Scientist: A phenylalanine on a strand offers its ring to the binder at this site. The target is a putative pre-16S rRNA nuclease from Pseudomonadota, and the minibinder has 74 residues.

Target sequence: MPDNDQATPRTLLAFDFGLRRVGVAVGFPQTGTATPLQTIAWQSYDELWSRIAPLIQEWRPQRLLVGMPNLHSGEKHDLEKPIRRFAAQLEKRFDIATEFVDESYSSRDAEARLREIRRSGRKKKIDKTEIDRLAAALLIEQWMESRPPVSG

Starting binder: MDEIKKKYAKLSPEGKKEFLENAKQNAKDMEHHYRQNVHKGSFSEYAKELMKEDIKKARKLLKYLKEQEAKAAQ

A model of the two together, with the target as the first chain:
Amino acid sequence: MPDNDQATPRTLLAFDFGLRRVGVAVGFPQTGTATPLQTIAWQSYDELWSRIAPLIQEWRPQRLLVGMPNLHSGEKHDLEKPIRRFAAQLEKRFDIATEFVDESYSSRDAEARLREIRRSGRKKKIDKTEIDRLAAALLIEQWMESRPPVSG
Amino acid sequence: MDEIKKKYAKLSPEGKKEFLENAKQNAKDMEHHYRQNVHKGSFSEYAKELMKEDIKKARKLLKYLKEQEAKAAQ
């Protein structure tokens, strides 16, 4: 049974879905933070679910977020159908409310965010799988920015 | 931080207790995640710094909430 407190989930997970890799991050809306967790390299859906289930058990999220390219623009994207299938299976398998977040800015924003950190005087070496996890974290930030405070 | 403090101040006594317990669990989860991964090569030094910044924010919030709980008990 879902909790009646829908105003602010304590913990949420976000997924930057891809056909070969899924970036995963966790968010804590009460502190306004989002942290990259891992990138899941996968070849079969059974493997993917077996890798996601421990994350669900460890973090016990009340909300799941899935990136959807071109959500607001309406432009077609090759990943739309796989992403919708992934999100539907997430909700079915784990019984956790799942939402889409517009992904069109996530990879560019991740690189811009990391470039900003570099400007504070530190060198960066950031590989593709780390960008996947950071992109997932940015989905959480976008979700938190797009939602007004709700009375609790 | 000011927005979070304003939200907390408006909560019922039960809501404040739940908020504090969630903040405790969040900080514990962030610290556990960092400790599990600080020695692994799967995270860059920049990512590890972001995790530490998140932990600092969580600890600062928790300290504030514990102080407010103590004042309410007086």

How do they meet?

Colleague: Binder helix 2 lies against that residue, target F28. Helix 1 touches target T31, while helix 3 reaches target T33 and T35 on a strand and I117 on a helix. Every structure and every effect on binding here comes from computation, not from an experiment.

Scientist: What happens with E to R at position 3 and S to D at position 44 of the binder?

Colleague: That is a predicted loss. Binder E3 has no steady contact, while S44, in a loop, hydrogen-bonds to target E130. Aspartate might repel that glutamate, but the design has no reliable placement to confirm it.

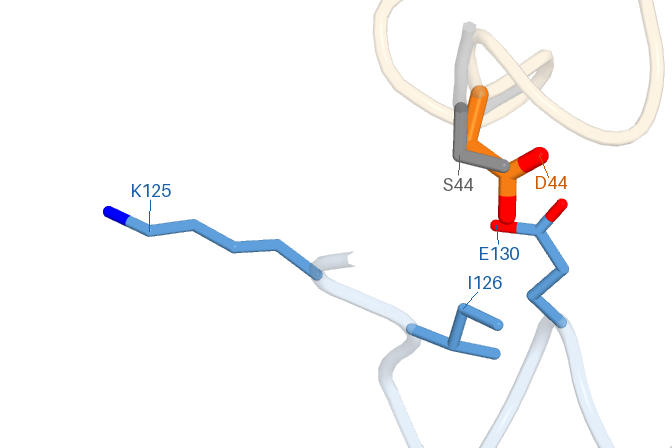
S to D at position 44, overlaid on the earlier pose near target K125, I126 and E130, with the old side chain gray, the new orange and the target's residues blue. Only one of the repeated predictions is pictured each time, with dashes for its possible hydrogen bonds; a bond that most other predictions lack is treated as absent in the text.

Scientist: And N to E at position 22 with A to Y at position 47?

Colleague: They are expected to reduce affinity sharply. Binder N22 rests against target R10 and Q30, and binder A47 grazes target E130. Tyrosine may be too bulky there, though the new arrangement is uncertain.

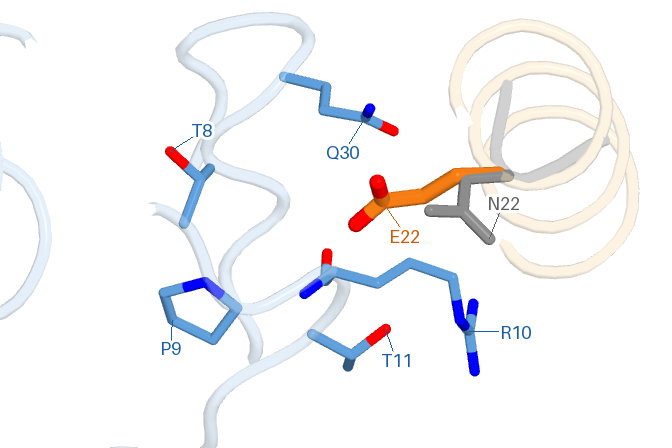
N to E at position 22, overlaid on the earlier pose near target R10 and Q30.

Scientist: What about M to L at position 51 and D to N at position 54, both in helix 3?

Colleague: A large predicted gain, and this design becomes the parent sequence. Binder L51 settles against target T35, which methionine only brushes. Binder N54 keeps aspartate's contact with target T33 and hydrogen bond to T35, and adds a bond to the target's A34 backbone. Unlike a charged carboxylate, its amide can donate a hydrogen bond, which may suit this strand, though either mutation could contribute. Elsewhere, binder A58 meets target T31, and binder D29 loses its salt bridge to target R10.

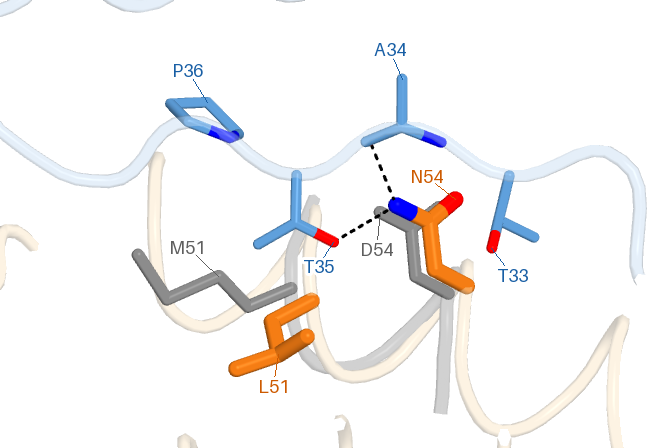
M to L at position 51 and D to N at position 54, beside target T33, A34, T35 and P36.

Scientist: From there, S to T at position 12 and N to Y at position 26?

Colleague: The design is far inferior by the score. Binder S12 has no lasting contact, but N26 sits against target F28 and T31. A large ring may crowd that spot, although no dependable pose emerges.

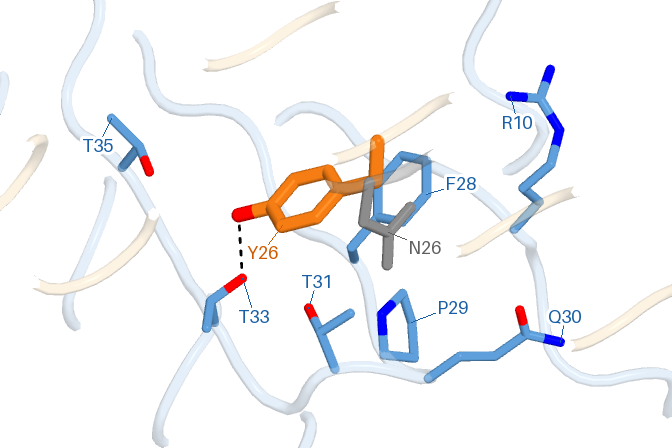
N to Y at position 26, near target F28, P29 and T31.

Scientist: Suppose N to Y at position 26 comes with K to R at position 7.

Colleague: That is predicted to be very harmful too. Binder K7 hydrogen-bonds to target T8 in the parent sequence, and the new contacts are unresolved. Suspicion falls on the shared tyrosine, though it is never tested alone.

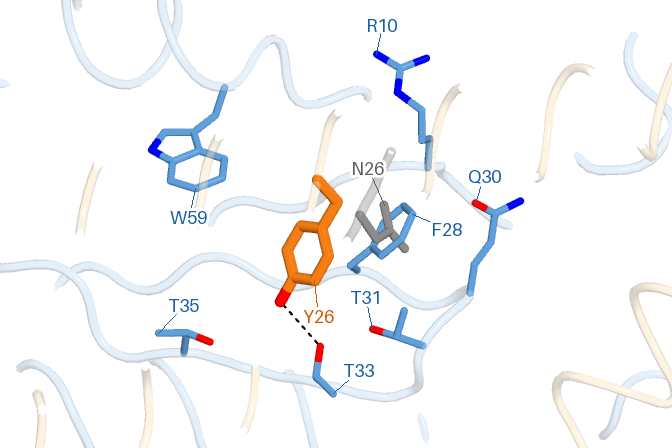
N to Y at position 26, near target F28, T31 and W59.

Scientist: How about Q to N at position 25 and N to A at position 54?

Colleague: They are predicted to impair binding severely, leaving the pose in doubt. Binder Q25 has no steady partner, so the likelier cause is that alanine cannot make N54's side-chain hydrogen bonds to target A34 and T35.

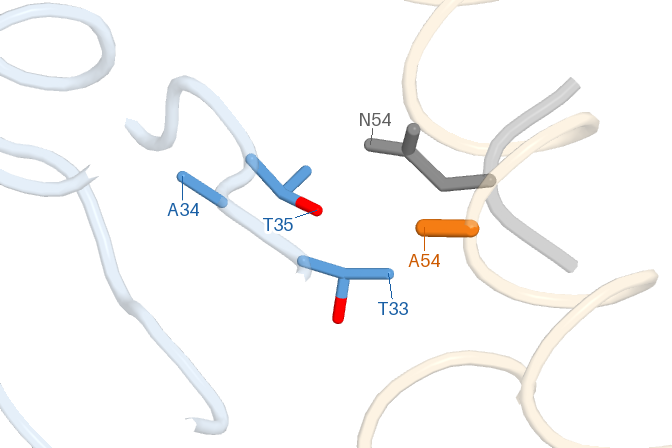
N to A at position 54, beside target T33, A34 and T35.

Scientist: What does E to R at position 3 do alongside N to I at position 22?

Colleague: The pair is expected to enhance affinity, and both join the parent sequence. Binder R3 now brushes target M144 and E145. Binder I22 touches target R10 and Q30, as asparagine does, perhaps fitting their aliphatic stems better. Binder Y46 also gains contact with target L114. The credit cannot be divided between the mutations.

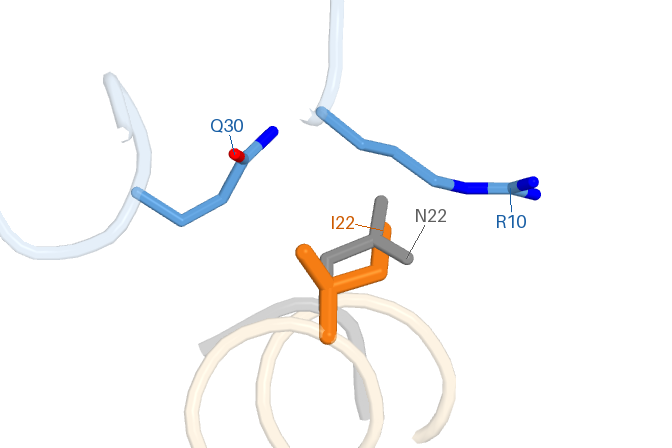
N to I at position 22, beside target R10 and Q30.

Scientist: Next, F to I at position 19 and Y to V at position 46?

Colleague: A large predicted loss. Binder F19 leans on target Q30, and binder Y46 spans target L114, I117, E130 and L134. Shorter, branched side chains probably cannot cover those surfaces, but the design cannot be placed confidently.

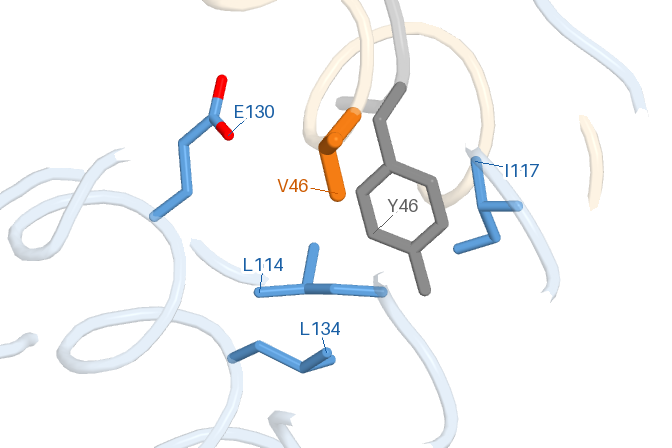
Y to V at position 46, near target L114, I117, E130 and L134.

Scientist: And N to F at position 26 with S to E at position 42?

Colleague: By the score it is much inferior, with no trustworthy pose. In the parent sequence, N26 contacts target F28 and binder S42 skims target R133. Another ring at position 26 accompanies a loss, which suggests limited room.

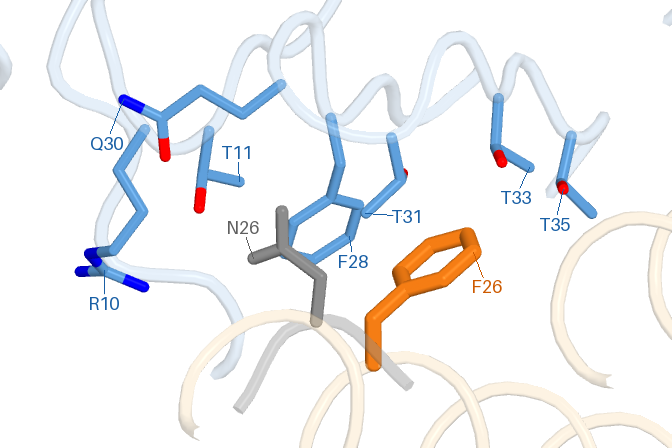
N to F at position 26, near target R10, F28 and T31.

Scientist: What of Y to L at position 46 and L to E at position 61?

Colleague: They are expected to reduce affinity greatly. Leucine lacks tyrosine's reach across the target's L114 and I117 patch, and glutamate puts a charge where binder L61 meets target T31. Either could matter, as the new geometry is unsettled.

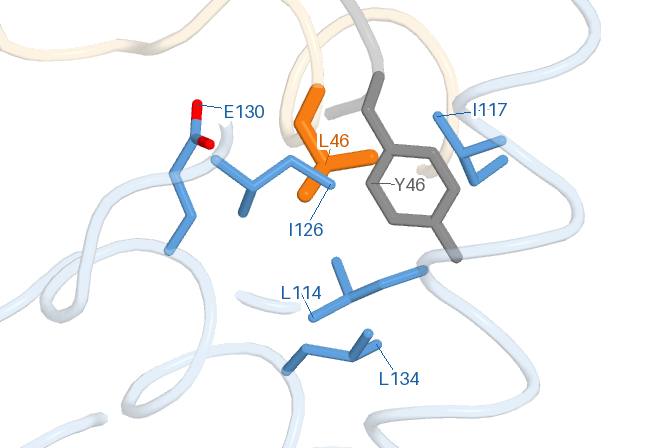
Y to L at position 46, near target L114, I117, E130 and L134.

Scientist: Consider F to S at position 19 and D to V at position 29.

Colleague: These are predicted to be strongly harmful. Binder S19 trades ring packing against target Q30 for a backbone hydrogen bond. Binder V29 rests on target W59, which aspartate only grazes. Contacts form elsewhere, but binder Y46 loses target E130 and binder A58 loses target T31. The missing ring may outweigh the additions.

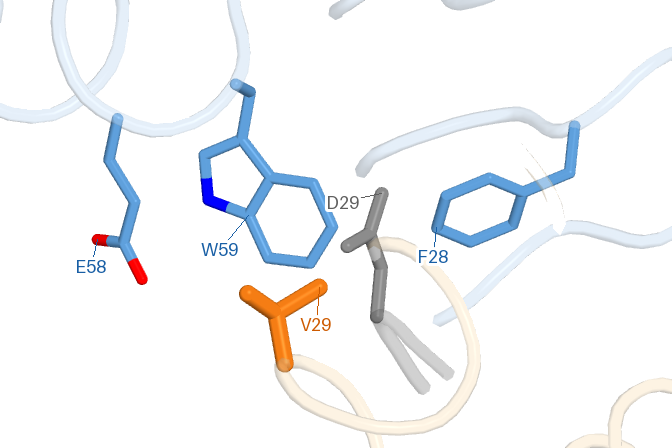
D to V at position 29, near target F28, E58 and W59.

Scientist: How do R to W at position 3 and N to V at position 26 fare?

Colleague: They give a large predicted loss. Binder W3 lies against target G32, M144 and E145, more contact than arginine makes, and binder V26 keeps target F28 while adding T31. The contacts do not explain this result.

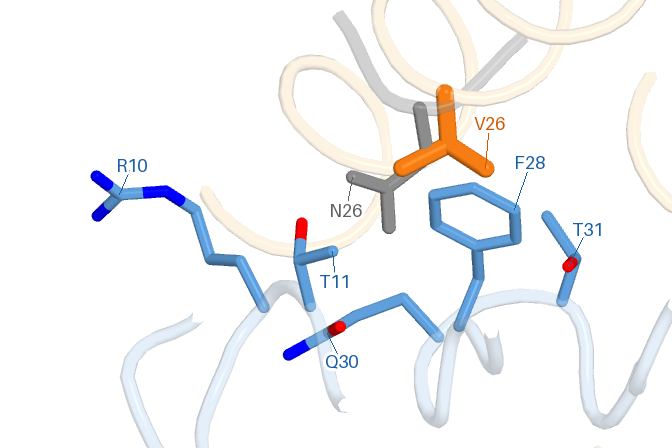
N to V at position 26, near target F28 and T31.

Scientist: And Y to V at position 46 with N to Y at position 54?

Colleague: That is predicted to impair binding badly, and the binder shifts. Of Y46's partners, binder V46 keeps only target E130. Binder Y54 hydrogen-bonds to target R113 and E141 instead of A34 and T35. These new bonds apparently cannot replace the strand bonds and hydrophobic packing.

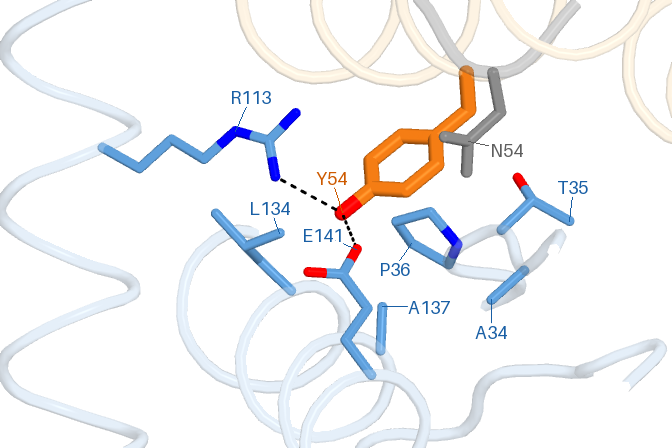
N to Y at position 54, with the old binder overlaid on the new pose, near target A34, T35, R113 and E141.

Scientist: What about S to Y at position 42 and Y to F at position 46?

Colleague: The design is inferior by the score. Binder Y42 makes a backbone hydrogen bond to target R133, which serine only skims. Binder F46 retains target L114, I117 and L134 but loses E130. The hydroxyl of Y46 may therefore matter, though position 42 could share the blame.

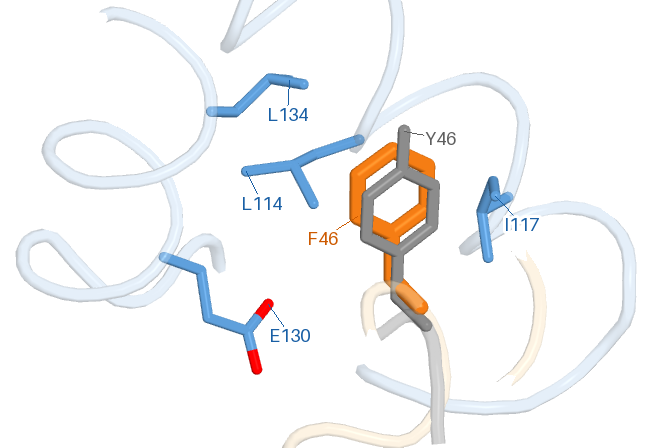
Y to F at position 46, beside target L114, I117, E130 and L134.

Scientist: Then S to Q at position 42 and N to Q at position 54?

Colleague: A steep predicted loss, with a shifted pose. Binder position 42 moves from target R133 to the fringe of Q57 and E58. Binder Q54 hydrogen-bonds to target T31 and T33 rather than A34 and T35. Its extra methylene may put the amide out of register with the strand.

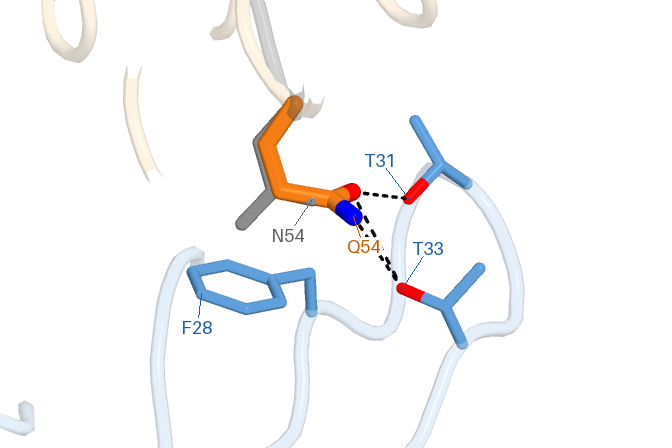
N to Q at position 54, with the old binder overlaid on the new pose, near target F28, T31 and T33.

Scientist: What follows from E to A at position 18 and A to G at position 47?

Colleague: They are expected to reduce affinity substantially. Binder E18's salt bridge to target R10 disappears, as does binder A47's light touch on target E130. Glycine may also loosen helix 3, where Y46, L51 and A58 all lose contacts.

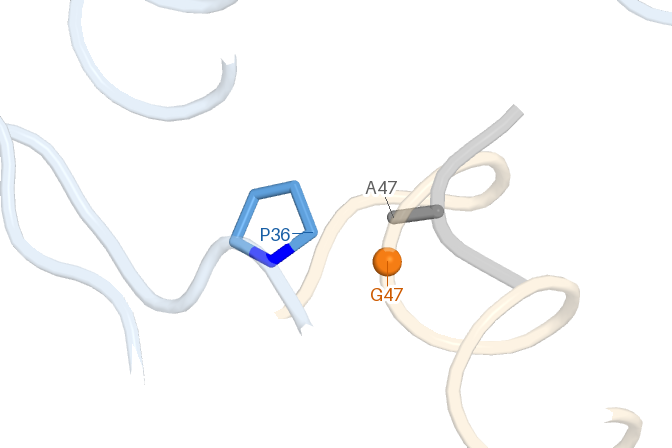
A to G at position 47, with target P36.

Scientist: How about K to D at position 7 and Q to K at position 36?

Colleague: This is predicted to improve binding, and both mutations enter the parent sequence. Where K7 only brushes target R147, binder D7 nestles against target V150 and hydrogen-bonds to its backbone. Binder K36 forms a salt bridge with target E58, where glutamine has no steady partner. Binder R3 also gains a bond to the target's R147 backbone. Both new polar pairings plausibly contribute.

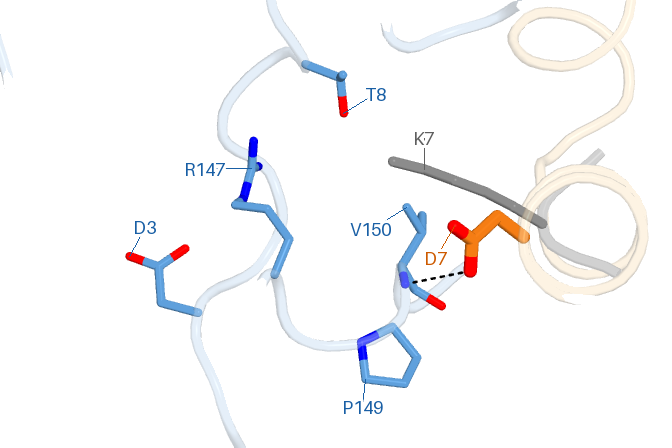
K to D at position 7, near target R147, P149 and V150.

Scientist: And I to S at position 4 with A to F at position 58?

Colleague: That design is far inferior by the score. Binder position 4 leaves target T31 and hydrogen-bonds to the target's Q30 backbone, while binder F58 keeps target T31 and adds F28. Binder R3 loses its bond to target R147, and binder N26 and M30 lose target T31 and T33, respectively. The changed bulk may disturb the fit around this loop.

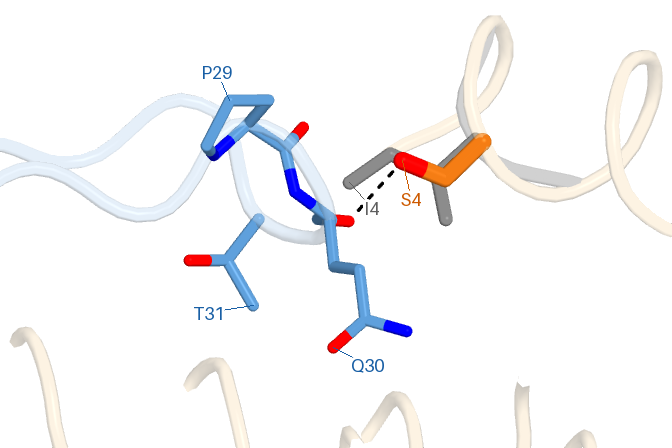
I to S at position 4, with the old binder overlaid on the new pose, near target P29, Q30 and T31.

Scientist: Which design is best overall?

Colleague: The one carrying E to R at position 3, K to D at position 7, N to I at position 22, Q to K at position 36, M to L at position 51 and D to N at position 54. It is far superior to the start by the score, with a confidently predicted interface.

Final binder: MDRIKKDYAKLSPEGKKEFLEIAKQNAKDMEHHYRKNVHKGSFSEYAKELLKENIKKARKLLKYLKEQEAKAAQ

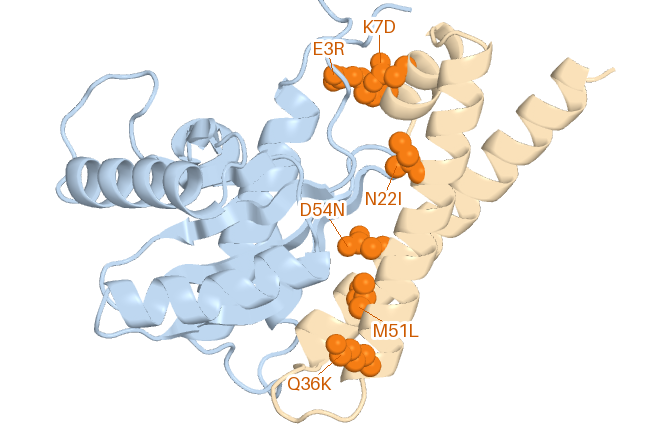
The final complex, with the target pale blue, the binder pale orange and side chains that differ from the start as orange spheres.

Scientist: So what does this target want from a binder?

Colleague: Since the mutations come in pairs, single preferences are inferences. The predictions favor a short amide at binder position 54, bonding to target A34 and T35, with leucine nearby at 51. They favor tyrosine at 46 against the target's I117 and E130, and compact asparagine at 26 beside target F28. Nonpolar binder residues I4, F19, I22, A58 and L61 cover the target's Q30 and T31 loop. At the edges, binder K36 pairs with target E58, while binder R3 and D7 bond to the backbone of the target's tail.

The predictions argue against rings or valine at binder position 26, shrinking 19 or 46, and lengthening or trimming 54. They also discourage chasing new contacts at the expense of the hydrogen bonds to the target's strand and the packing around its loop.